# A nanobody against a Pseudomonas DUF6957 protein

The surface that this nanobody covered on a DUF6957 domain-containing protein from Pseudomonas comprised two helical stretches and their neighbouring loops, with hydrophobic side chains lying among charged ones. All structures and binding outcomes described here were computational predictions, and none was measured.

Target sequence: MSDAINTVTGLLTHAGTPSEGFTGSMEDAVATVHGGQKPFCIVAEWRIIEVDVDEAFRQFLAQDGLSPQIVYASNVLFHSLNKRQRGDWVRTTFMKSFTHGLLFESVNTLYVLMGHGTQVRGTGEAVLSIGR

Starting nanobody: EVQLVESGGGLVRAGGSLRLSCAASLRPRDVTAAAYGWFRQDPGKEREFVAAISIFNPRTSYPDSVKGRFTISKDNARNAVYLQMNNLKPEDTAVYYCAVGRSLSADPAEYDYWGQGTQVTVSS

Residues were numbered sequentially along each chain, without an antibody numbering scheme. In the starting model, the binder's CDR1 loop lay against target Phe57, Phe60, Leu61 and Asp64 on one helical stretch and reached Glu125 and Leu128 on the other. CDR2 met target Val53, Asp54, Phe57, Gly124 and Glu125, while CDR3 approached Glu125 and Arg132. Each step made one or more substitutions in the running best, which was replaced only when predicted binding improved.

## CDR1 and CDR3 around target Leu128 and Arg132

The first step, Thr32Asn in CDR1, was predicted to improve binding. Threonine had only grazed target Leu128, and asparagine made similarly light contact with Leu128 and Arg91. The pose shifted, however: binder Pro28 gained packing against target Leu61 and Asp64, and Val31 moved from target Leu128 to Phe57, while binder Ser103 lost its packing on Glu125. The benefit may therefore have come from reseating the loop. Asn32 was carried forward.

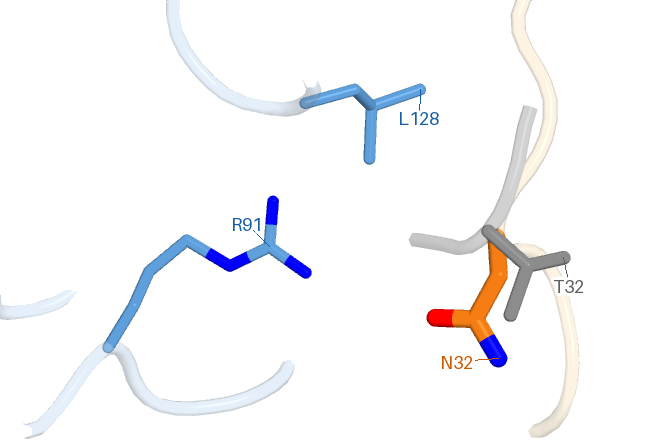
Thr32Asn beside target Arg91 and Leu128, with the old side chain in gray, the new one in orange and target residues in blue. Throughout, dashed lines are the polar contacts of just the one model drawn; the description keeps to bonds found in a majority of the models.

Arg102Lys in CDR3 was predicted to be neutral. The arginine had packed against target Arg132, bringing two positive charges together, whereas lysine made no persistent contact. Giving up both the packing and the likely repulsion may have balanced out. The running best kept arginine.

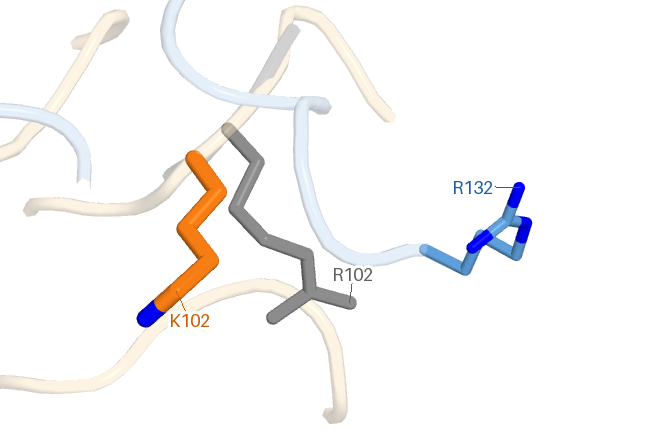
Arg102Lys near target Arg132.

With Ala33Phe and Ala34Met together in CDR1, computed binding went down sharply. Both alanines had lightly touched target Leu128, and Ala34 also Glu125. Phe33 remained marginal, while Met34 packed on both target residues, but binder Val31 lost its contact with target Phe57. Extra bulk against one helix may have displaced the loop from the other, although the two substitutions could not be judged separately. Neither was kept.

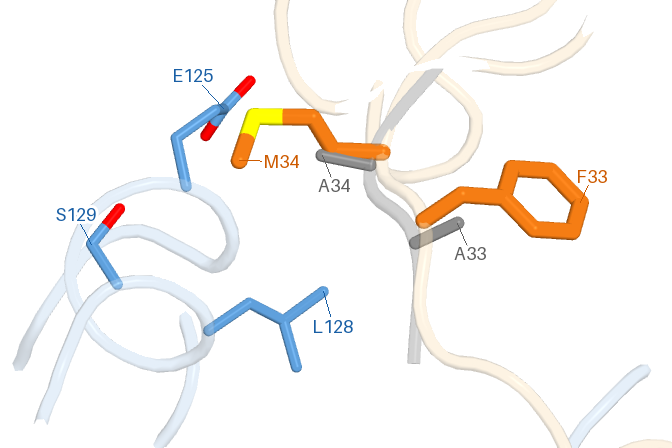
Ala33Phe and Ala34Met beside target Glu125, Leu128 and Ser129.

## The Asp64 edge and the CDR3 flank

Arg29Gly in CDR1 brought a large predicted loss. In the running best, Arg29 formed a salt bridge with target Asp64 and packed on Val107; glycine merely brushed Leu66. Binder Arg27 took over the salt bridge, but Pro28 lost its packing on Asp64, and Val31 came away from target Phe57 and Phe60. Replacing the charge pair was thus not enough, which suggested that the side chain at 29 also helped seat the loop. Arg29 stayed.

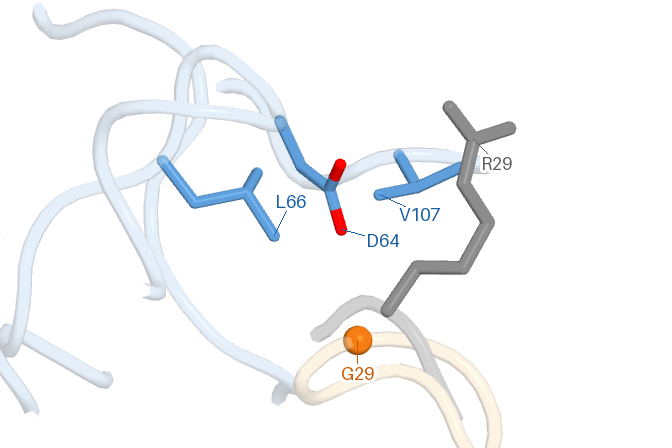
Arg29Gly near target Asp64, Leu66 and Val107.

The CDR3 pair Arg102Asn and Leu104Phe was expected to hurt binding and was set aside. Asparagine removed the like-charge pairing with target Arg132 but made only glancing contacts with Glu125, Leu128 and Arg132. Phe104, like the leucine before it, scarcely reached Glu125, so its ring found little to pack against. Binder Val31 also lost target Phe60, and the cost could not be assigned to either substitution.

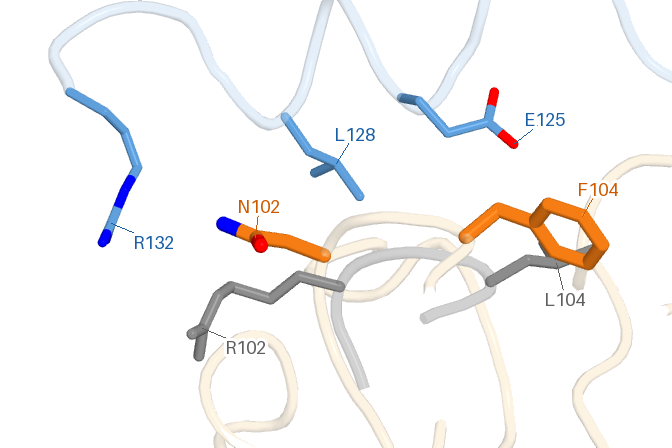
Arg102Asn and Leu104Phe near target Glu125, Leu128 and Arg132.

Leu26Ser, Asn57Ser and Arg102Ser, one in each CDR, were together predicted to be strongly deleterious. The original residues had respectively grazed target Phe60, packed on Asp54 and packed on Arg132. The variant could not be placed reliably on the target, so its contacts were unknown. Shortening three side chains at once may have removed too much support, and the running best was retained.

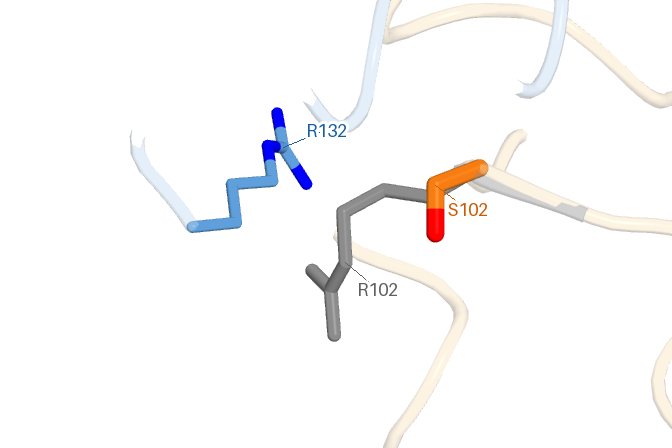
Arg102Ser near target Arg132, with the variant laid onto the earlier design's pose.

Arg102Tyr left computed binding essentially unchanged. Tyrosine kept the packing on target Arg132 without a positive charge and added contact with Leu128, while binder Asp112 formed a salt bridge with Arg132. These apparently favorable contacts did not explain the flat outcome. Together with the lysine result, it suggested some latitude at position 102. Tyrosine was not adopted.

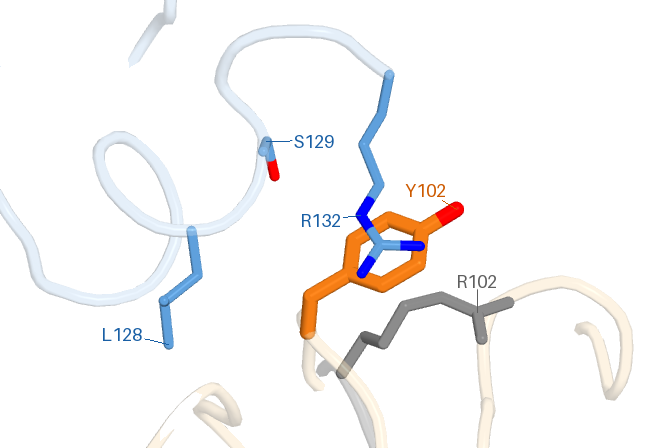
Arg102Tyr beside target Leu128, Ser129 and Arg132.

## The patch around target Phe57 and Phe60

The next step combined Arg29Tyr, Asp30Asn and Arg102Lys and gave a predicted gain. Tyr29 exchanged arginine's contacts with target Asp64 and Val107 for packing on Phe57, Phe60, Leu61 and Phe94, a hydrophobic patch well suited to an aromatic ring. Binder Arg27 now paired with Asp64 and packed on Phe60, while Pro28 withdrew from Phe60, Leu61 and Asp64.

Position 30 had no persistent contact before or after. Lys102 lay against target Arg132 much as arginine had, and binder Asp112 gained a salt bridge to that residue. Since Arg102Lys alone had been neutral, the CDR1 rearrangement was a plausible source of the gain, but Tyr29 was not tested by itself. All three substitutions entered the running best.

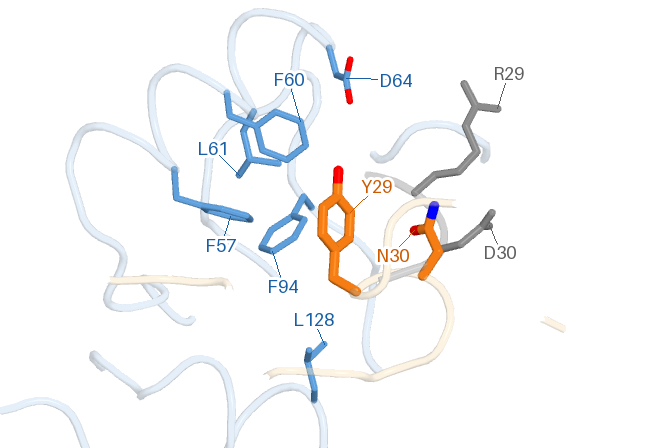
Arg29Tyr and Asp30Asn near target Phe57, Phe60, Leu61, Asp64 and Phe94, with the old binder laid onto the new pose.

Tyr29Gln, Phe56Met and Lys102Phe were jointly predicted to impair binding. Polar Gln29 gave up the ring's packing and only skimmed target Asp64, Leu66 and Phe94. In CDR2, Met56 preserved the backbone hydrogen bond to target Asp54 and the packing on Val53, Phe57 and Gly124, but lost Leu128. Phe102 still packed on Arg132.

Elsewhere, binder Arg27 lost target Phe60 and Asp64, and Asn32 lost a hydrogen bond it had by then formed with Arg91. New packing of binder Val31 on target Phe94 and Leu128 apparently did not compensate, and the variant was dropped.

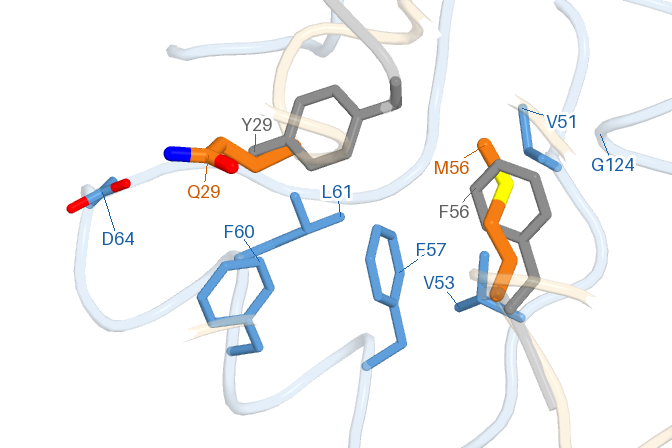
Tyr29Gln and Phe56Met among target Val53, Phe57, Phe60, Leu61, Asp64 and Gly124.

## Position 34 against target Glu125

Ala34Lys alone sent computed binding down steeply. Alanine had packed on target Glu125, so a positive side chain might have seemed a natural partner, yet no dependable complex was obtained. The likely reason was lack of room: where a methyl group already reached the helix, a long lysine could have crowded it before forming a useful salt bridge. Alanine remained.

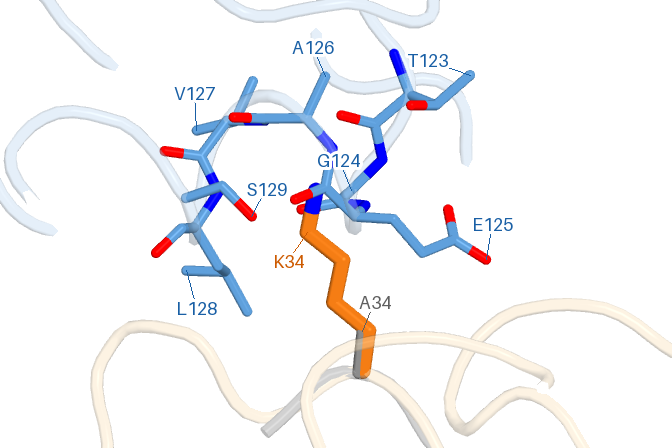
Ala34Lys beside target Gly124, Glu125 and Leu128, with the variant laid onto the earlier design's pose.

Ala34Leu with Asp112Asn was also expected to hurt greatly, and was discarded. The binding pose again became uncertain. Leucine enlarged the side chain facing target Glu125, while asparagine removed the charge that had paired CDR3 with target Arg132. Either could have contributed, though the result agreed with the methionine and lysine variants in pointing to limited space at 34.

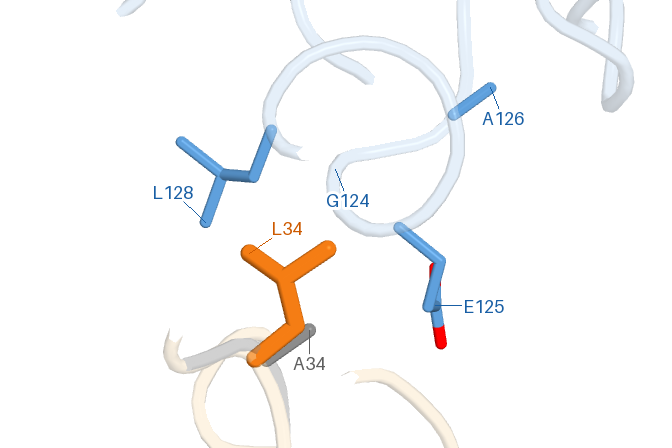
Ala34Leu beside target Gly124, Glu125 and Leu128, with the variant laid onto the earlier design's pose.

## Along CDR1 and into the neighbouring loops

A large predicted loss followed Arg27Ile and Ser54Arg. Arg27 had packed on target Phe60 and paired with Asp64, a double role that isoleucine could not fill. Binder Ser54 in CDR2 had made no lasting contact, and arginine added bulk and charge there. With no reliable pose to inspect, these effects could not be separated, and both substitutions were rejected.

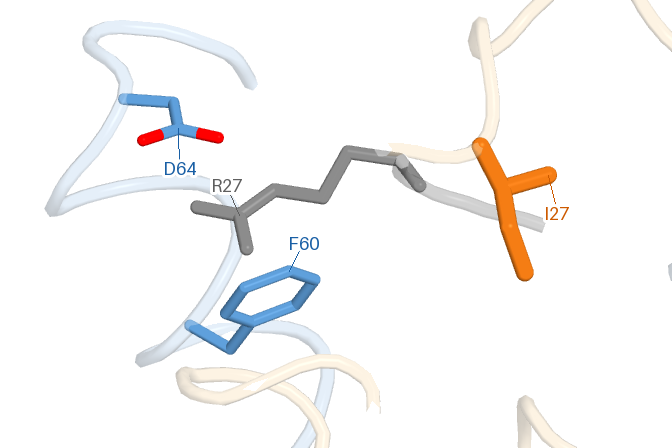
Arg27Ile near target Phe60 and Asp64, with the variant laid onto the earlier design's pose.

Computed binding went up with Pro28Val and Ala33Gly. Neither proline nor valine at 28 held a steady target contact, and Gly33 grazed target Leu128 just as alanine had. The contacts therefore offered no explanation. Removing proline's ring and introducing glycine could both have freed the CDR1 backbone to settle more comfortably, but that remained an inference. The pair was carried forward.

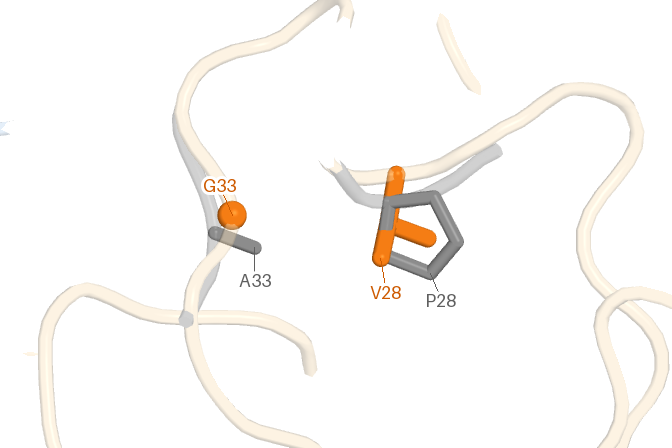
Pro28Val and Ala33Gly, with no target residue close enough to be drawn.

Tyr29Met, Pro58Ala and Ser103Val were predicted to impair binding severely. Met29 retained target Phe57, Phe60 and Phe94 but lost Leu61. In CDR2, Ala58 barely reached target Asp54, on which proline had packed, and Val103 was as peripheral to Glu125 as serine had been. Binder Asn32 also lost a backbone hydrogen bond to target Arg132. Several modest losses may have added up, and none of the substitutions was retained.

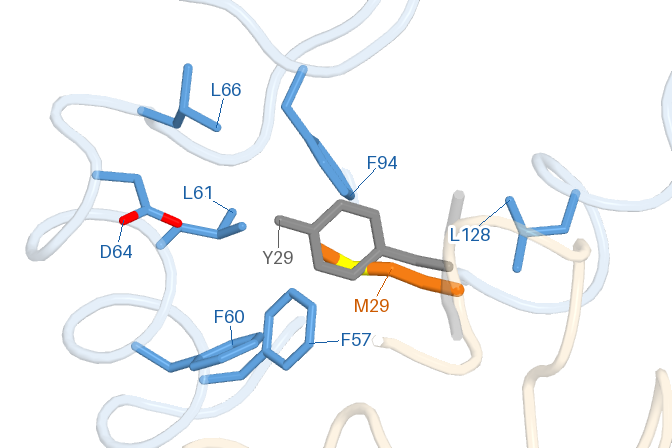
Tyr29Met among target Phe57, Phe60, Leu61 and Phe94.

Gly33Ile, Ser54Arg and Lys102Glu together proved strongly deleterious in the prediction and left no trustworthy pose. Glutamate offered an opposite charge to target Arg132, against which lysine had packed. However, isoleucine put a branched side chain where glycine had grazed target Leu128, and Arg54 again replaced a serine without steady contacts. The charge reversal could not be judged in that company, and the running best stood.

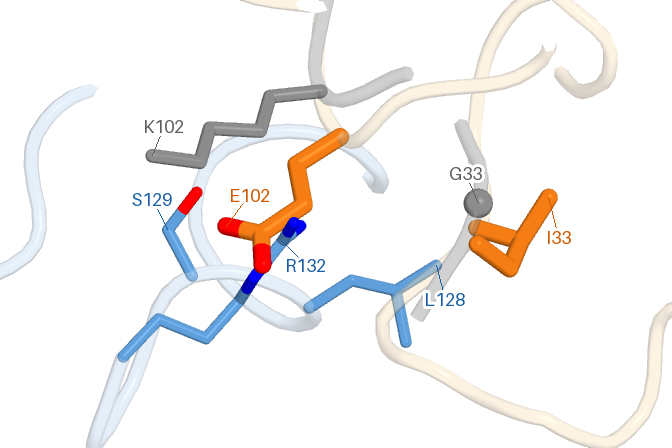
Gly33Ile and Lys102Glu near target Leu128, Ser129 and Arg132, with the variant laid onto the earlier design's pose.

## The assembled interface

The best design overall carried Pro28Val, Arg29Tyr, Asp30Asn, Thr32Asn, Ala33Gly and Arg102Lys. Its predicted binding was far better than that of the starting nanobody, and its interface was modelled with confidence.

Final nanobody: EVQLVESGGGLVRAGGSLRLSCAASLRVYNVNGAAYGWFRQDPGKEREFVAAISIFNPRTSYPDSVKGRFTISKDNARNAVYLQMNNLKPEDTAVYYCAVGKSLSADPAEYDYWGQGTQVTVSS

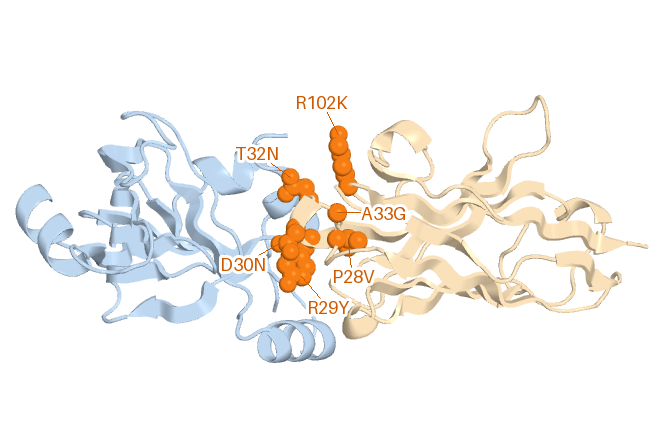
The whole final complex, with the target in pale blue, the binder in pale orange and the side chains that differ from the start as orange spheres.

The predictions favored aromatic packing on the target's hydrophobic surface. Binder Tyr29 covered target Phe57, Phe60, Leu61 and Phe94, while Phe56 covered Val53, Phe57, Gly124 and Leu128 and made a backbone hydrogen bond to Asp54. Binder Ile55 added packing on Phe57, framework Asn76 on Phe60, and Asn57 and Pro58 on Asp54.

Around this core, the favored design supplied complementary polar groups: binder Arg27 for target Asp64, Arg59 for Glu125 and Asp112 for Arg132, with Asn32 hydrogen bonding to Arg91 and, through a backbone bond, to Arg132. Most of these contacts were never tested individually. Position 102 accepted arginine, lysine or tyrosine with little predicted difference.

The changes to avoid were removing the side chain at 29 and enlarging Ala34, each supported by a single substitution. On weaker evidence from combined substitutions, the predictions also disfavored bulk at 33, arginine at 54 and loss of the charges at 27 or 112. Overall, they favored aromatic rings on the hydrophobic patch, matching charges at its rim, and small residues where CDR1 passed target Glu125 and Leu128.